# Side-chain changes in a minibinder against a DinB family protein

The target is a DinB family protein from a Saprospiraceae bacterium, and the sequence used may cover only one domain. The site is largely helical, with a strand and several loops alongside, and it presents aromatic, aliphatic and charged side chains. The binder is a helical protein of 73 residues. All structures and binding outcomes described here are computed predictions, and none comes from an assay.

Target sequence: MKKLILICCIGCTYLVHAQEKTFYTDLDGLVSRNQQQLVGLAQAFSEDQMNWRPAERIRSTGEALWHVAAANYFFMMSMGAKIPEDVDLVNMEKITGKANIVDAVEKSFAFLHDQVNMDKDADLNEVIKLSFGDFTRRSLLMLILEHSGEHKGQLIAYARSNGVVPPWSE

Starting binder sequence: NEARLFYMHGLAFVAADLGDSAMDAAIRDLEDLKNDPDIDKDDVKDVVRFWLKQTASASDEHRDAMRQVLAEL

Structure prediction before any mutation:
């Protein structure tokens, strides 16, 4: 009876760990799709279209793109990651030029993937306390996915409004 | 203090996207920053100015609260 209970406890530990690995694999796949689509959108807009905005108090194309980049760094910092020394969140709004905007998006997602891979054994049930609420590590990772997807939808609408076809639709 | 100021700058990117209750909480953090005697007032002014740029679509009430914090510095 004690040996059977021990084997069951060991088996449950392996099953829980396997389910956490599946979460990270699924998250990585979905985040990578958002990254690929956001980079593709950034490349499909012209230089002039980076400055286009639907209204004065709404972010332009370029502003929405580097905003995703900045938010990626913020969410990872909120989970304890150290932002690279060459990233200047305060001055990201001054990034101009299509090539620089594409680079900022790519670098932020590369940082995100690196941090998630380094923390893949971290407890997804860990509660992280932020000024706007308490989140599990799992829910913050899901929020990163949701946030980049939200702005991807925004940028699809911008592309269509400017006669730009999203590259995955071609 | 550098870490706190860095966090406060970063919070401007997401608070308005997360809704009014997140903005309320974020503005309370901004008030706490203003009232902290160990933090340079010029650094707080820079944070508030950054917020006003990054939250342009925020409610007039929230934007007025940010302007009030700046005026008190």
């Amino acid at each position: 009876m004690k040996k059977l209970i021990l084997i069951c406890c060991i088996g449950c530990t392996y099953l829980v760990h396997a389910q956490e690995k599946t979460f990270y694999t699924d998250l990585d796949g979905l985040v990578s799709r958002n990254q690929q689509q956001l980079v593709g959108l950034a490349q499909a807009f012209s230089e002039d279209q980076m400055n286009w905005r639907p209204a004065e108090r709404i972010r332009s194309t370029g502003e929405a793109l580097w905003h995703v980049a900045a938010a990626n760094y913020f969410f990872m910092m909120s989970m304890g990651a150290k932002i690279p020394e060459d990233v200047d969140l305060v001055n990201m709004e001054k990034i101009t030029g299509k090539a620089n905007i594409v680079d900022a998006v790519e670098k932020s997602f590369a940082f995100l993937h690196d941090q998630v891979n380094m923390d893949k054994d971290a407890d997804l049930n860990e509660v992280i306390k932020l000024s706007f609420g308490d989140f599990t590590r799992r829910s913050l990772l899901m929020l990163i996915l949701e946030h980049s997807g939200e702005h991807k939808g925004q940028l699809i609408a911008y592309a269509r409004s400017n006669g730009v076809v999203p590259p995955w639709s071609e | 203090n550098e870490a706190r100021l860095f966090y406060m700058h970063g919070l401007a990117f997401v608070a308005a996207d997360l809704g009014d209750s997140a903005m309320d909480a974020a503005i309370r953090d901004l008030e706490d920053l203003k009232n902290d005697p160990d933090i340079d007032k010029d650094d707080v002014k820079d944070v508030v100015r950054f917020w006003l740029k990054q939250t342009a679509s925020a409610s007039d009430e929230h934007r007025d609260a940010m302007r009030q914090v700046l005026a008190e510095l």

Each design makes one change to the parent sequence, the best binder up to that point, and is compared with it.

## Design 1: Y7F

The Y7F substitution enhances predicted affinity for the target. In binder helix 1, Y7 lies against target F74 and M77 and hydrogen bonds to S131. Phenylalanine keeps F74, gives up M77 and the hydrogen bond, and meets L130. A ring without a hydroxyl probably suits these nonpolar neighbours better. Y7F enters the parent sequence.

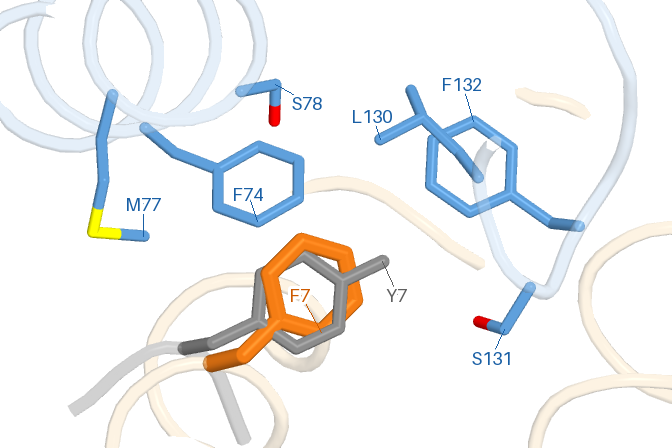
Close-up of Y7F with target F74, M77, L130 and S131, showing the old side chain in gray, the new one in orange and target residues in blue. Dashes in these pictures mark polar contacts in a single prediction; some don't hold up in repeat predictions, and the text doesn't count them.

## Design 2: A25Y

Predicted engagement of the target wanes with A25Y. The alanine, in helix 2, touches target F132, and tyrosine reaches S131 as well. The added contact does not pay off, perhaps because a ring crowds a space that a methyl group already fills. A25 is kept.

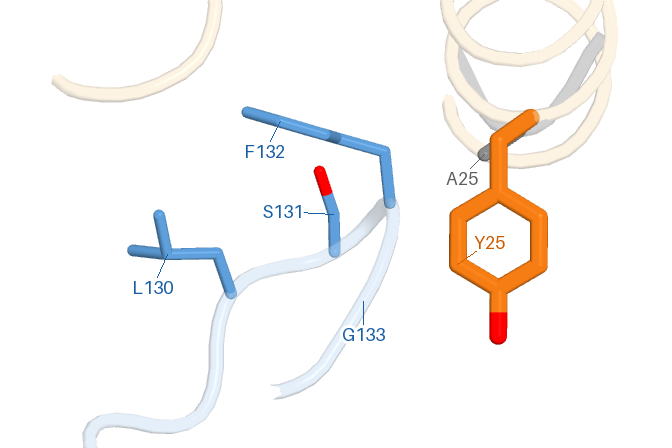
Close-up of A25Y with target L130, S131, F132 and G133.

## Design 3: Q54D

If Q54D is applied to the binder, binding is expected to go down. Q54, in helix 3, hydrogen bonds to target E93. Aspartate instead forms a salt bridge and a backbone hydrogen bond with target R59, and a hydrogen bond with H67. Elsewhere, binder F7 trades target L130 for M77, binder F50 meets E93, and binder D17 loses its packing against H147 and its hydrogen bond to H151. These disturbances may outweigh the new bonds. Q54 stays.

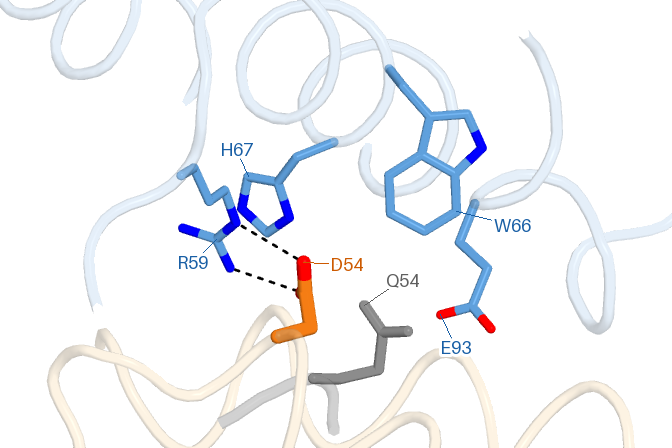
Close-up of Q54D with target R59, W66, H67 and E93.

## Design 4: L18M

With L18M on the binder, predicted binding is down against the parent sequence. L18, in helix 1, nestles against target F132 and L143, whereas methionine keeps F132 and exchanges L143 for F135. Branched leucine plausibly fits this hydrophobic patch better than a longer, more flexible chain, and it is retained.

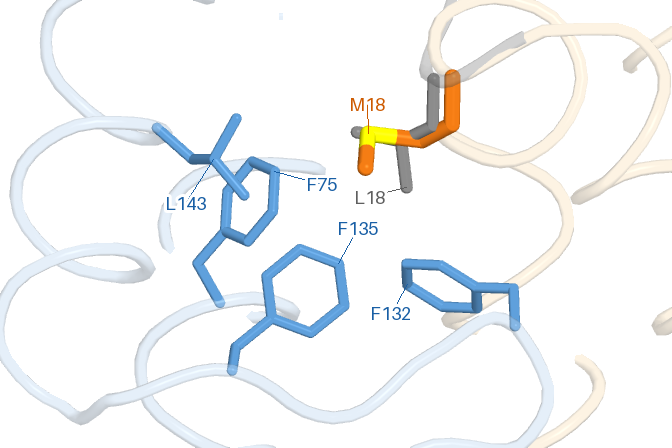
Close-up of L18M with target F75, F132, F135 and L143.

## Design 5: F6T

Modelling suggests that the binder roughly retains its affinity upon F6T. In helix 1, F6 covers target M77, I83, L89 and V90, while threonine reaches only M77. The contacts do not explain why losing so much nonpolar packing matters so little. With no gain, the parent sequence keeps F6.

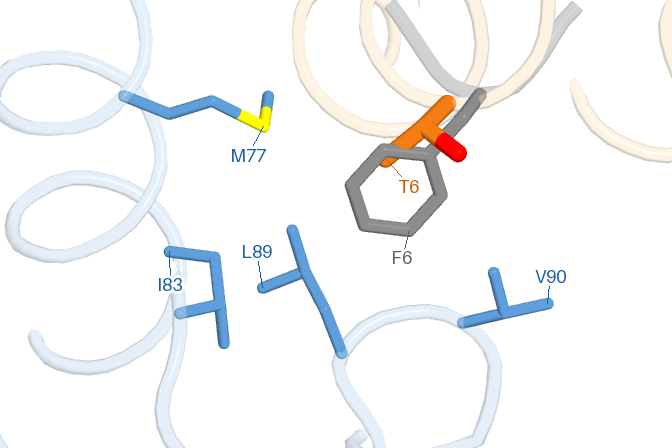
Close-up of F6T with target M77, I83, L89 and V90.

## Design 6: K53M

The K53M substitution reduces predicted affinity. K53, in helix 3, rests against target E93 and forms a salt bridge with it. Methionine preserves the packing but has no charge, so the lost ion pair is the likely cause. K53 remains.

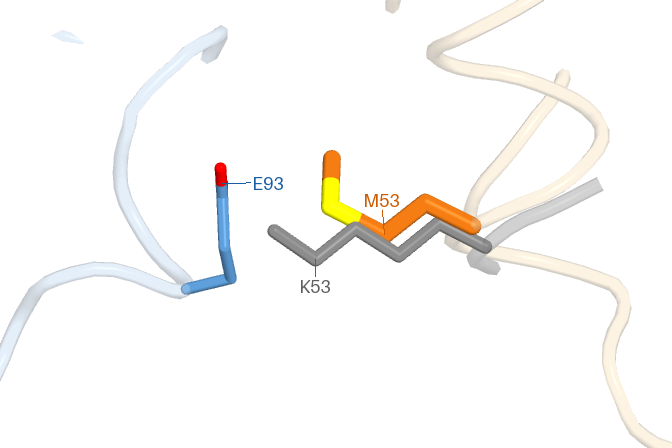
Close-up of K53M with target E93.

## Design 7: A56Q

Computed engagement of the target persists essentially unchanged with A56Q. Alanine and glutamine at this binder loop position both make a backbone hydrogen bond with target R57. That bond needs no particular side chain, which may explain the tolerance. The change is not adopted.

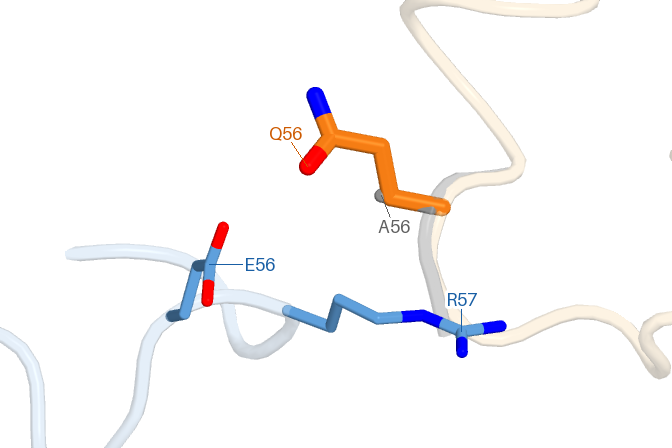
Close-up of A56Q with target E56 and R57.

## Design 8: L11A

If the binder carries L11A, binding is predicted to fall. Both residues at this helix 1 position touch target F74 and F132. The partners are the same, but alanine presumably buries less surface against these rings. L11 is kept.

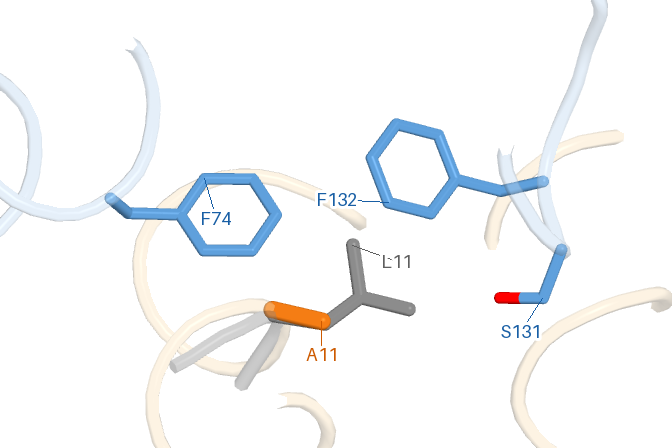
Close-up of L11A with target F74, S131 and F132.

## Design 9: A25F

A25F takes predicted binding far below that of the parent sequence. Like tyrosine, phenylalanine adds target S131 to the alanine's contact with F132, and here binder D17 also loses its packing against target H147. Both aromatic variants fare worse, which points to bulk as the problem, although it is unclear why phenylalanine costs more. A25 again stays.

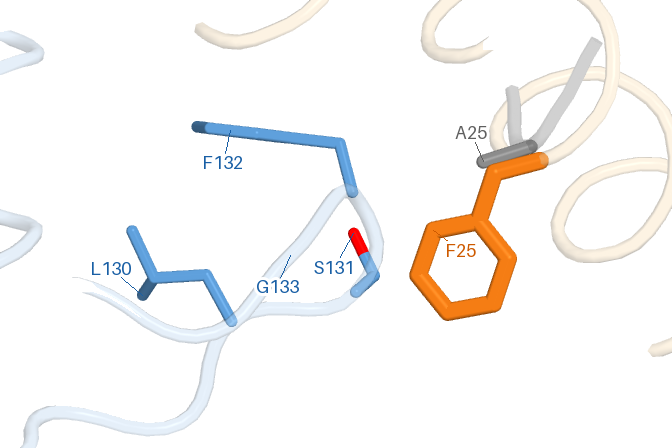
Close-up of A25F with target L130, S131, F132 and G133.

## Design 10: D17S

Modelling indicates that the binder loses affinity upon D17S. From helix 1, D17 hydrogen bonds to target H67, H147 and H151 and lies against H147, with the like charge of E150 nearby. Serine only grazes H147 and E150, and the backbone hydrogen bonds from binder A56 and A58 to target R57 also disappear. The carboxylate's bonds to the histidines appear to be worth more than any repulsion from E150. D17 is retained.

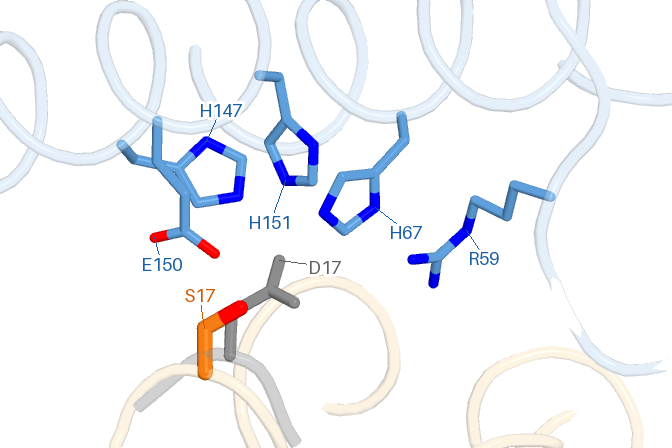
Close-up of D17S with target R59, H67, H147, E150 and H151.

## Design 11: R63E

The R63E substitution lowers computed affinity. R63, in helix 4, sits near target R57, another positive charge. Glutamate turns this pairing into a salt bridge, and binder D17 is no longer close to target E150. Both shifts look favourable, so the contacts do not account for the result. R63 remains.

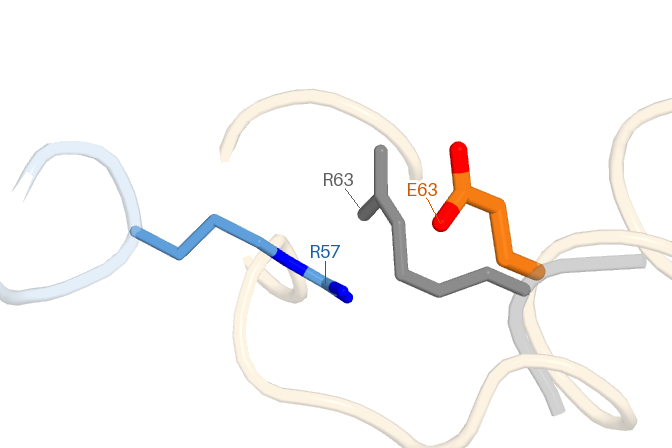
Close-up of R63E with target R57.

## Design 12: W51F

Predicted engagement of the target intensifies with W51F. Neither side chain at this helix 3 position makes a lasting contact with the target, so the interface offers no direct explanation. The smaller ring may pack better within the binder, but that is conjecture. W51F joins Y7F in the parent sequence.

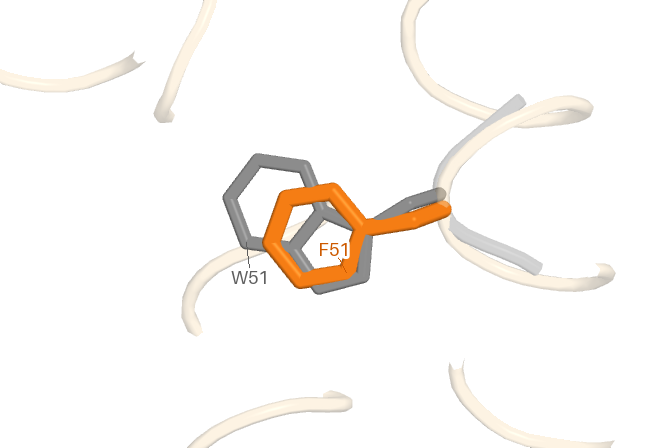
Close-up of W51F, with no target residue near enough to be drawn.

## Design 13: H9K

If H9K is introduced, binding is expected to go up. Histidine and lysine at this helix 1 position both lie against target V90, and no new salt bridge appears. Lysine's hydrocarbon stem may suit the valine, though the unchanged contact leaves the cause open. H9K is carried forward.

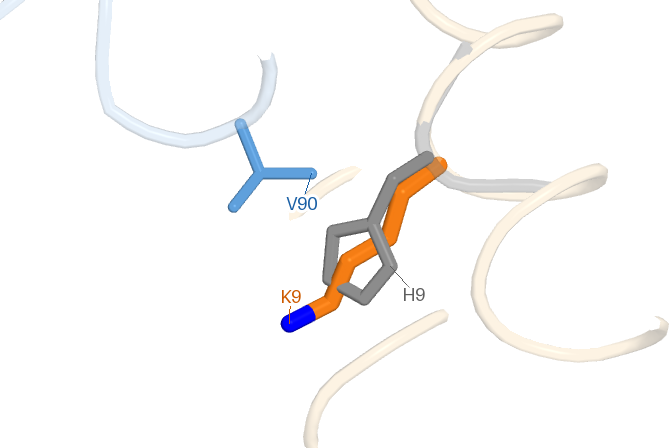
Close-up of H9K with target V90.

## Design 14: F50P

With F50P on the binder, predicted binding drops steeply against the parent sequence. F50, in helix 3, touches target V90, whereas proline meets E93. Binder K53 loses its packing and salt bridge with E93, binder A56 loses its backbone bond to target R57, and binder F7 gains a contact with target M77. Proline cannot donate a backbone hydrogen bond and probably distorts the helix, displacing the residues that follow. F50 stays.

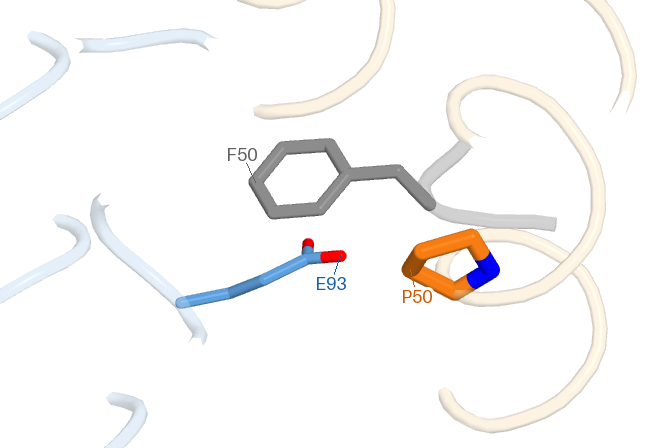
Close-up of F50P with target E93, with the old binder overlaid on the new pose.

## Design 15: A58I

Modelling suggests that the binder loses affinity upon A58I. The backbone hydrogen bond from this loop position to target R57 survives, and binder D17 is no longer near target E150. Neither observation explains the loss, though a β-branched side chain might strain the loop. A58 is kept.

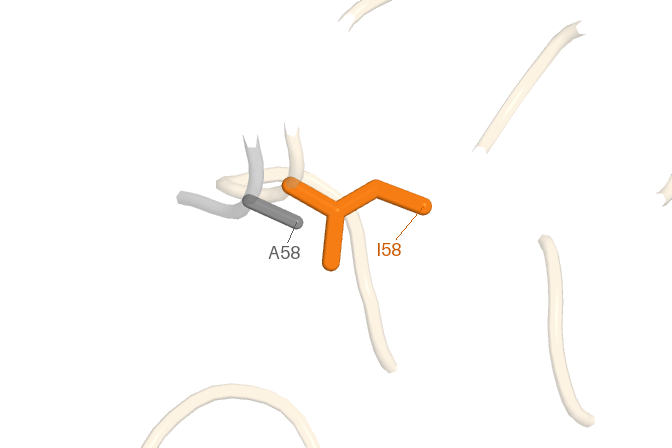
Close-up of A58I, with no target residue near enough to be drawn.

## Design 16: A71G

The A71G substitution is about neutral with respect to predicted affinity. Binder position 71 lies in helix 4, near the chain's end, and neither residue has a stable contact with the target. Removing a methyl group there seems to matter little, and the change is not adopted.

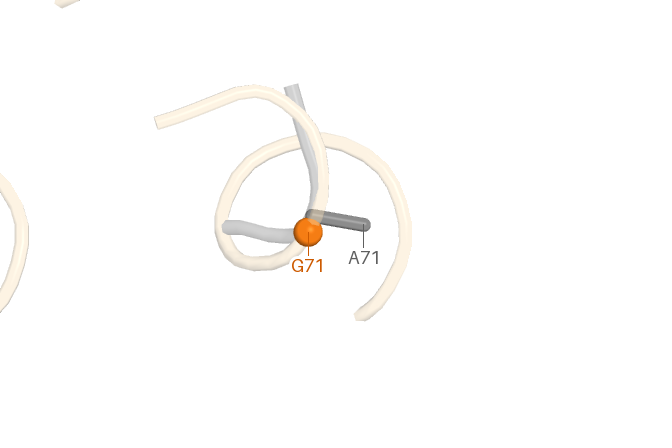
Close-up of binder A71G, with no target residue near enough to be drawn.

## The final design

The best design combines Y7F, W51F and H9K. It is predicted to bind far better than the starting binder, and its interface is modelled with confidence.

Final binder sequence: NEARLFFMKGLAFVAADLGDSAMDAAIRDLEDLKNDPDIDKDDVKDVVRFFLKQTASASDEHRDAMRQVLAEL

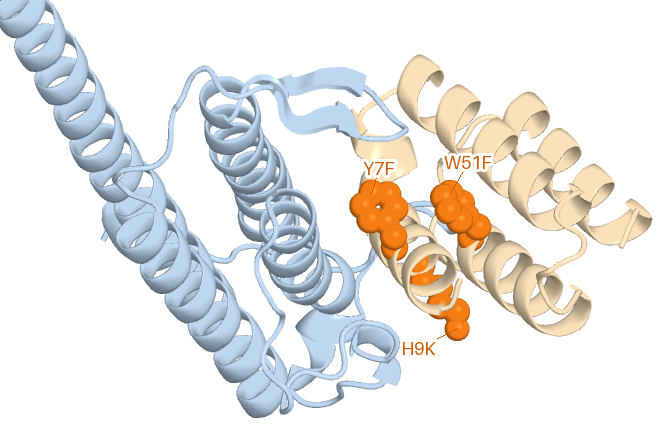
The whole final complex, with the target in pale blue, the binder in pale orange and the side chains that differ from the start as orange spheres.

## What the target wants from a binder

The predictions favour an interface built on binder helix 1, with nonpolar side chains around a polar anchor. Phenylalanine is preferred to tyrosine at position 7, against target F74 and L130. Leucine is preferred to alanine at 11 and to methionine at 18, both beside target F132. The anchor is D17, whose carboxylate bonds to target H67, H147 and H151 and, in the final model, pairs with R59. Binder F13 and V14 also lie in the interface but are untested.

On helix 3, the models favour a positive charge at 53 and glutamine at 54, both facing target E93. Binder K9 and F51 also improve predicted binding, for reasons the contacts leave open, while positions 6, 56 and 71 tolerate the changes tried.

The predictions weigh against aromatic bulk at binder position 25, proline at 50 and isoleucine at 58. They also caution against judging a change by its new contacts alone, since Q54D and R63E each add a salt bridge yet lower computed affinity.